A tyrosine on one of the target's strands, with a methionine two places along, lies against the framework and the first two CDRs of the starting nanobody. The target is a DUF1934 domain-containing protein from Lactobacillus, possibly a single domain of it. Every structure and outcome here is a prediction, and none rests on a binding measurement. Numbering runs sequentially along each chain and follows no antibody scheme.

Target: MTKVKIDFTSRITQGKENETFTKKCQGELIESGETTRVSYLEDGKVPVKILIRENNVIIRRGRDQNNYSQLHFIVGERKDCRYVAQGYQMDLQSTTEFIKFFSKNNNSRELQIEYNLYSGLYLIGNYTVTLIFT

Starting nanobody: QVQLVESGGGLVQAGGSLRLSCAASGSLRFALMVGWYRQAPGKQRELVAAIPANGKIKYADSVKGRFTLSRDNAKNTVYLQMNSLKPEDTAVYYCNVTGIVDYWGQGTQVTVSS

Modelled complex:
Amino acid sequence: MTKVKIDFTSRITQGKENETFTKKCQGELIESGETTRVSYLEDGKVPVKILIRENNVIIRRGRDQNNYSQLHFIVGERKDCRYVAQGYQMDLQSTTEFIKFFSKNNNSRELQIEYNLYSGLYLIGNYTVTLIFT
Amino acid sequence: QVQLVESGGGLVQAGGSLRLSCAASGSLRFALMVGWYRQAPGKQRELVAAIPANGKIKYADSVKGRFTLSRDNAKNTVYLQMNSLKPEDTAVYYCNVTGIVDYWGQGTQVTVSS
């Protein structure tokens, strides 16, 4: 178990429009076999858990069944993703272009995910997510 | 990063109307869902109306036909037109933006007297 600083960046693009979101948090990183687990509190309140395997990532946010999300990323596969806000459920799908998880320096790791998020046939956007664990 | 400010609440008699506004300090274009929730004392917060990213507006059954949700992307503002108000609509109304990060306003009180 390693305590880490987490730099989260998500860049969202649709057509000519783009926007970037950033967050800085602290959390824990645990490696076990081919699996890396990350956990932290977003804004000190919202639990986030990330399960990282080769070409397969799950990100779960939230503490209860009325307010949570689960995004699943498998390279080359269309995966079901779920957002529930105040009991209202949105069923979304991801298509993942790449997942990279590597040591950037001796003291840091980096997770990169590029994916598209859909609601049925409707493209919500292309996302490039970078998490740097230091 | 995004701040949400609600306005337009107040006291109104049953059968009356109010228009709520929620102004965002940043772009709402990439939100997965933008809308209004409400919470009466002692109750759980519930969905009132929301615009998902695909633009198909969702309404709670209890407000269908009476409330109208709209948005103005150029102004980063979401509106809730509330008509034919009933005492059971009394609650604090919250603006919410759902996405990778969720944002909530501080709420605006709506009180409907009989």

That tyrosine, Y88, meets binder M33, L47 and K58. CDR1 covers target I12 and E17 to E19, while CDR3 reaches target F8 and Y127. Each candidate is compared with the baseline, the best design so far.

The first candidate, F30Y with T98V, ranks level with the starting design, which remains the baseline. In CDR1, Y30 keeps target I12 and E19 and hydrogen-bonds to the E17 backbone, while V98 in CDR3 settles against target A85. Lost packing elsewhere, including binder R29 on target E17, may offset these gains.

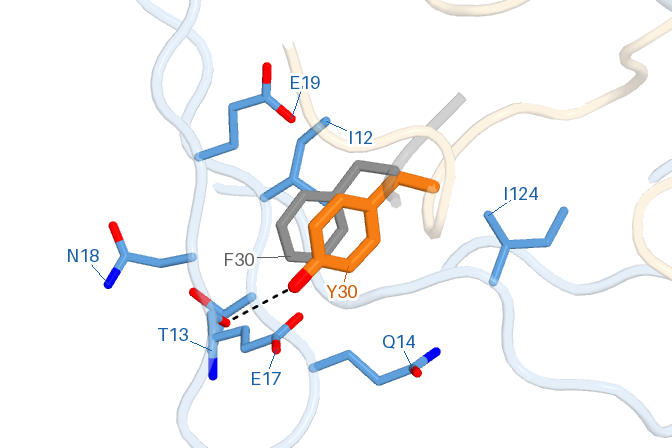
F30Y near target I12, Q14 and E17 to E19, with the old side chain gray, the new one orange and target residues blue. Here and below, any dashes link polar atoms that lie close in one sampled model; the discussion ignores those that don't recur across predictions.

S27F, P52D, N54D and G99N together leave the ranking about the same. F27 packs on target E17, and D52, D54 and N99 hydrogen-bond to target Y88, S119 and Y127 respectively. However, position 54 leaves target Y122 and framework packing on target Q86 thins, so contacts seem mostly to be traded.

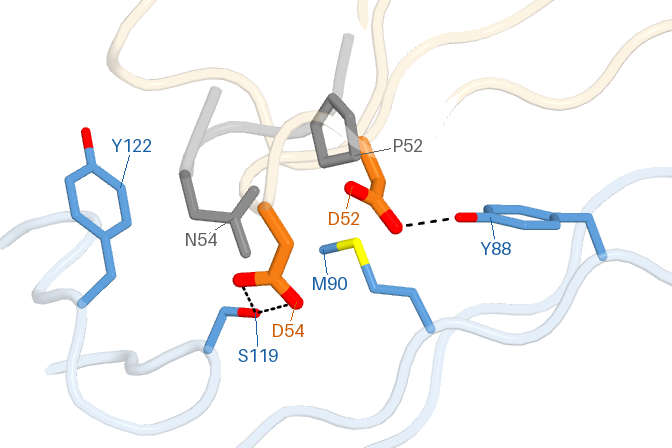
P52D and N54D beside target Y88, M90, S119 and Y122.

With S27T, R29L, F30S and Y103G, the modelled interface deteriorates sharply. No reliable pose emerges. The mutations remove both the R29 salt bridge to target E17 and the F30 ring over target I12, plausibly costing CDR1 its grip.

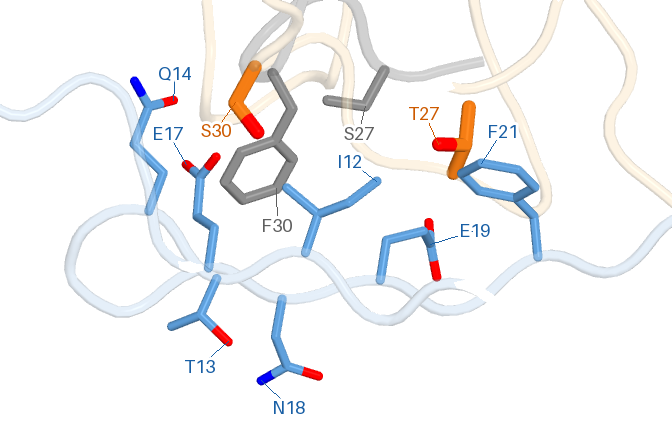
F30S and S27T near target I12, E17, E19 and F21.

L32S plus I100F ranks lower, again with an uncertain placement. In the baseline, L32 packs on target Y83, L92 and I124, and I100 on target F8, I12 and Y127. Serine may be too small and polar for the first patch, or phenylalanine ill-suited to the second.

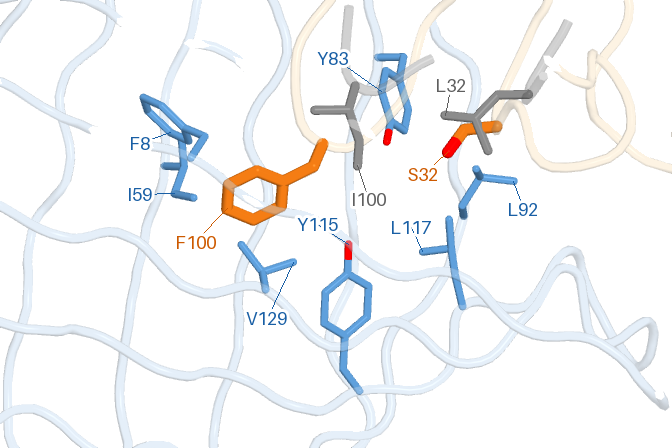
I100F and L32S with target F8, Y83, L92 and L117.

The candidate carrying F30E and A53W ranks far lower and cannot be placed with confidence. Glutamate would bring negative charge close to target E17 and E19, and tryptophan could crowd the spot where A53, in CDR2, meets target Y122 and I124. Either could be responsible.

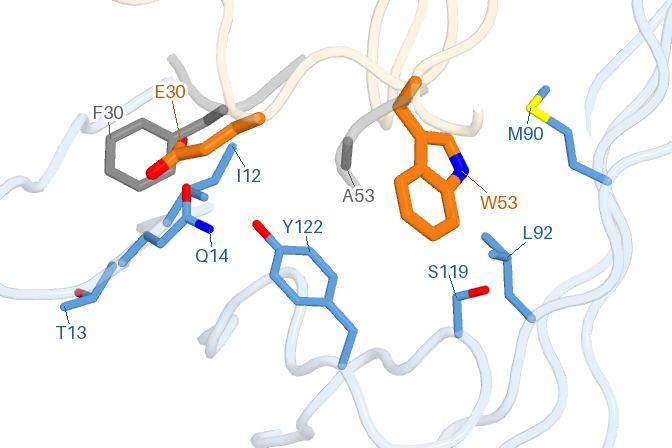
F30E and A53W near target I12, Q14, S119 and Y122.

S27Y, F30I and Y103L make little difference to the ranking. I30 still covers target I12 and E19, Y27 also packs on E19, and L103 makes no lasting contact. An aliphatic side chain can evidently stand in for the ring at 30 in this combination.

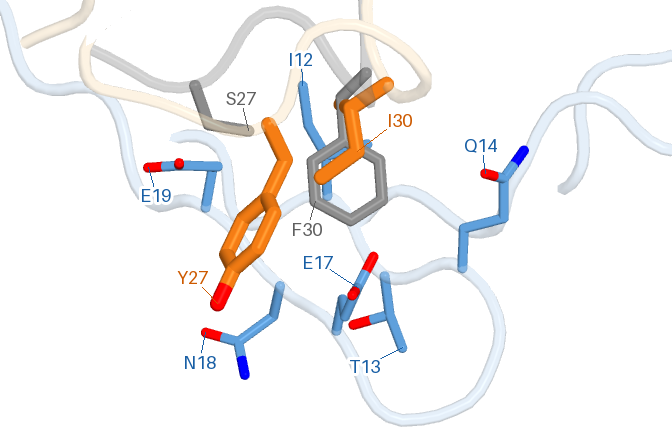
F30I and S27Y along target I12, Q14 and E17 to E19.

Pairing F30Y with L32V also holds level. Y30 keeps the phenylalanine's partners and hydrogen-bonds to the target backbone at E17 and N18. V32 retains target Y83 and L92 and trades I124 for M90, so that patch appears to accept a smaller hydrophobic residue.

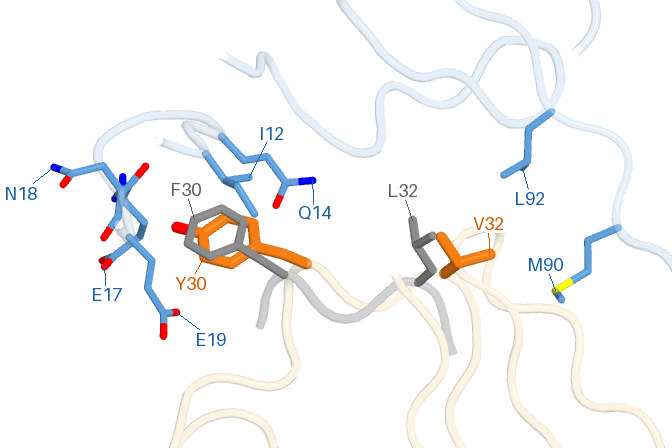
F30Y and L32V with target I12, E17, N18, M90 and L92.

G99A and V101I, both in CDR3, leave the standing essentially unchanged. A99 only grazes target Y83, as the glycine does. I101 reaches target K23, but binder I100 loses target F8.

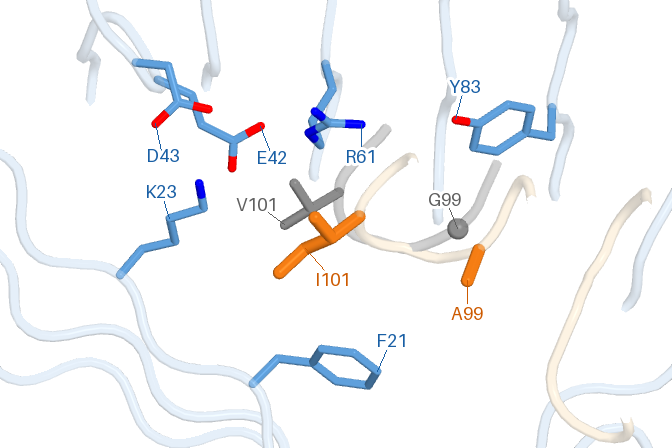
V101I and G99A near target F21, K23, E42 and Y83.

Under S27D, F30V and N54L, the modelled interface deteriorates badly, leaving no dependable pose. Aspartate near target E19 may be repelled, valine may cover too little of target I12, and leucine replaces a polar residue beside target Y122. These effects cannot be separated.

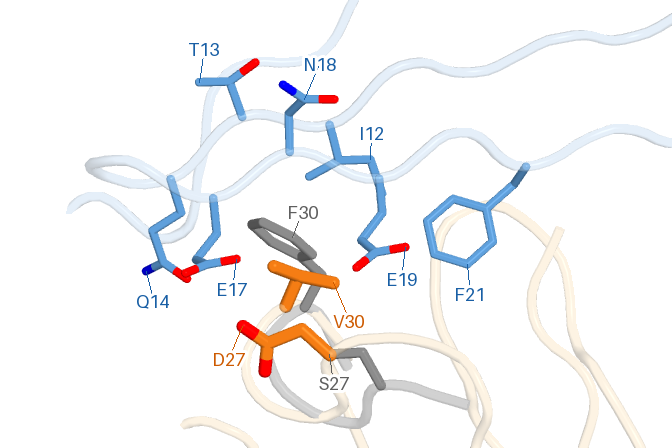
F30V and S27D beside target I12, E17, E19 and F21.

F30L with I100H ranks higher and becomes the baseline. L30 preserves packing on target I12, E17 and N18. H100 keeps target I12 and Y127, gives up F8, and adds F21 and a hydrogen bond to S10. A ring that both packs and hydrogen-bonds seems suited to this mixed surface, though the gain belongs to the pair.

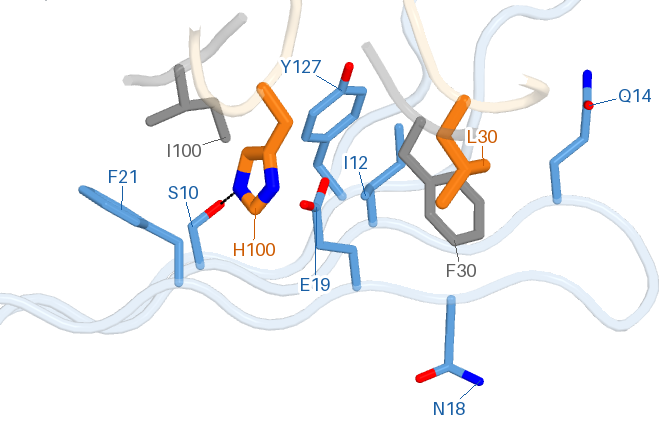
I100H and F30L among target S10, I12, F21 and Y127.

Adding L32I, K58N and V101A improves the modelled interface, and all three are carried forward. I32 holds target Y83 and L92 and reaches L117 in place of M90 and I124. N58 and A101 keep their respective target partners, Y88 and F21, and framework Y37 regains a hydrogen bond to the target A85 backbone. A better fit of the branched isoleucine is one possible explanation.

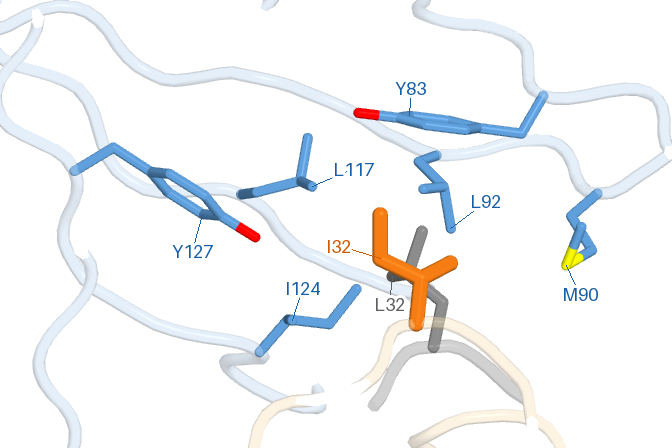
L32I among target Y83, M90, L92 and L117.

The candidate with L30T, A53Y and N96G ranks lower. T30 hydrogen-bonds to target Q14 and E19 but no longer packs on I12, E17 or N18. Y53 trades target Y122 for Q14, and G96 stays clear of the target. The new polar contacts apparently fail to repay the lost packing.

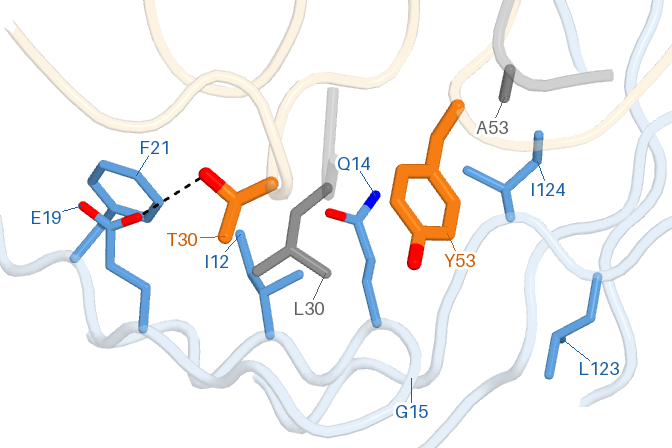
L30T and A53Y near target I12, Q14, E19 and I124.

When N58K and H100F are combined, the modelled interface deteriorates. K58 packs on target Y88 just as the asparagine does, whereas F100 loses all the histidine's steady contacts, including the hydrogen bond to target S10. This points to position 100, where a ring alone seems insufficient, although the mutation is not isolated.

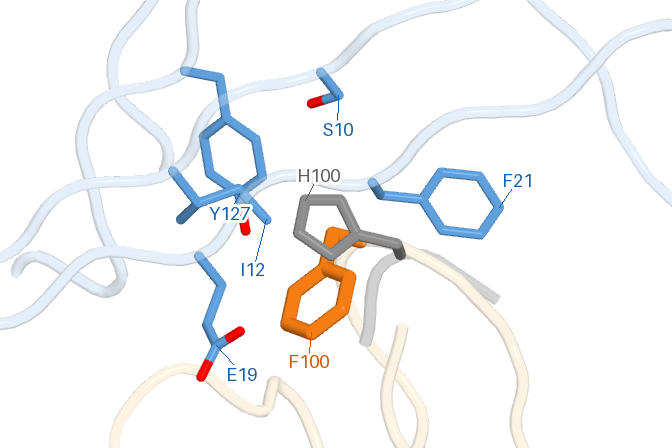
H100F beside target S10, I12, F21 and Y127.

V34A and N96S rank higher, giving a new baseline. Neither new residue touches the target consistently, and binder H100 and A101 lose packing on target I12 and F21 respectively. The contacts do not explain this gain.

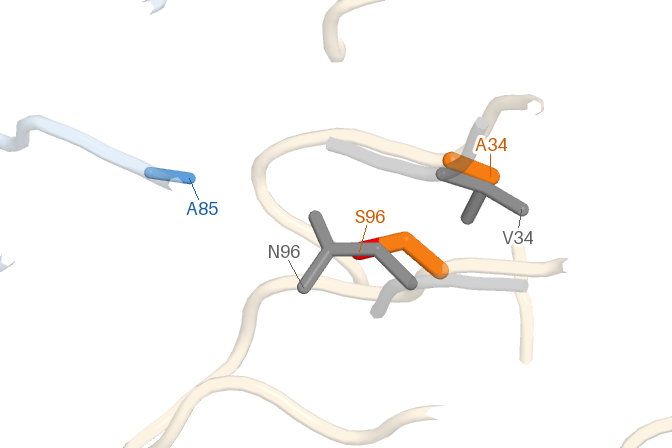
N96S and V34A, with target A85.

With S27R and R29K, the ranking barely moves and the baseline stays. The salt bridge to target E17 passes from binder position 29 to 27, while K29 still packs on E17. The two positions look able to substitute for each other.

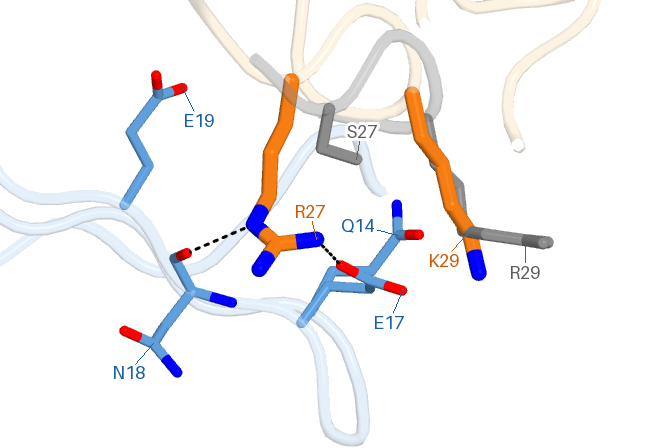
S27R and R29K near target Q14, E17, N18 and E19.

G26T, L30F, P52G and N54E improve the modelled interface, and the baseline takes all four. T26 hydrogen-bonds to target E19 as binder S27 loses its bonds to that strand. The restored F30 adds target T13 to the leucine's partners. E54 keeps the asparagine's contacts with target S119 and Y122, G52 makes none, and binder N58 now hydrogen-bonds to target Y88. Both CDR1 and CDR2 may contribute.

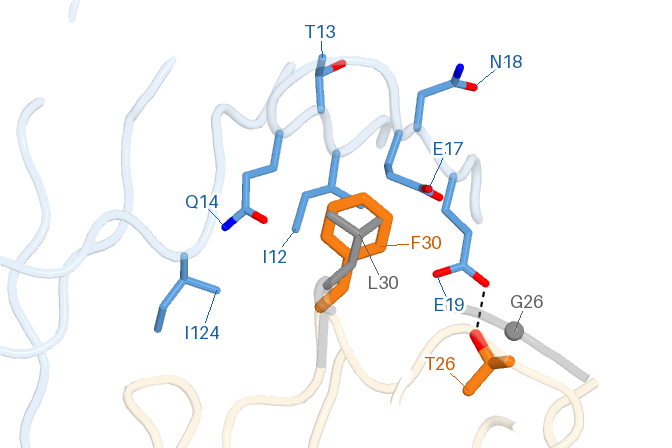
L30F and G26T along target I12, T13, Q14 and E17 to E19.

F30K with D102W ranks lower. K30 forms a salt bridge with target E17 but gives up T13 and E19. W102 keeps target A85, adds R61, N67 and Y68, and hydrogen-bonds to the V84 backbone. These extra contacts do not account for the drop, which may reflect lysine covering the strands less well than phenylalanine.

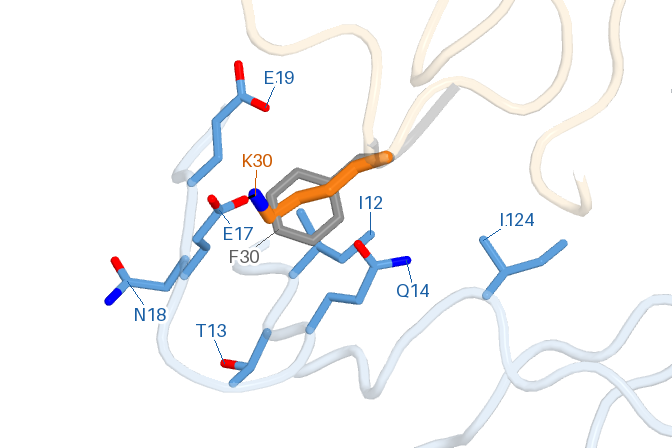
F30K beside target I12, Q14, E17 and E19.

The best design overall carries G26T, L32I, V34A, P52G, N54E, K58N, N96S, I100H and V101A. It ranks far higher than the start, and its interface is predicted with confidence.

Final nanobody: QVQLVESGGGLVQAGGSLRLSCAASTSLRFAIMAGWYRQAPGKQRELVAAIGAEGKINYADSVKGRFTLSRDNAKNTVYLQMNSLKPEDTAVYYCSVTGHADYWGQGTQVTVSS

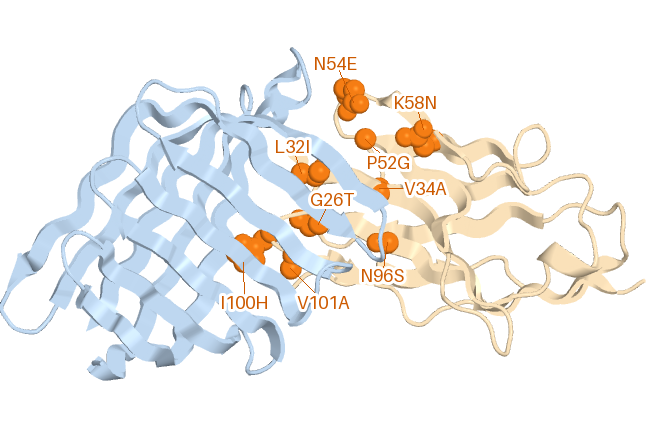
The whole final complex, with the target pale blue, the binder pale orange and side chains that differ from the start as orange spheres.

The predictions favor a sizeable, uncharged, largely hydrophobic side chain at binder position 30, lying across target I12 and E17 to E19. Phenylalanine, leucine, tyrosine and isoleucine all serve. Position 32 suits an aliphatic residue against target Y83 and L92. At 100 they favor histidine, whose partners vary between models: in the final design it packs on target F8, F21 and R61 and hydrogen-bonds to E42 and R61.

Around these, the best model has hydrogen-bonding residues at 26, 54 and 58, facing target E19, S119 and Y88, and a small alanine at 53. Framework Y37, R45, L47 and W104 cover target A85, Q86 and Y88.

The predictions argue against small or charged residues at 30, serine at 32, bulky aromatics at 53 and phenylalanine at 100. Each appears only alongside other mutations, so these cautions remain inferences.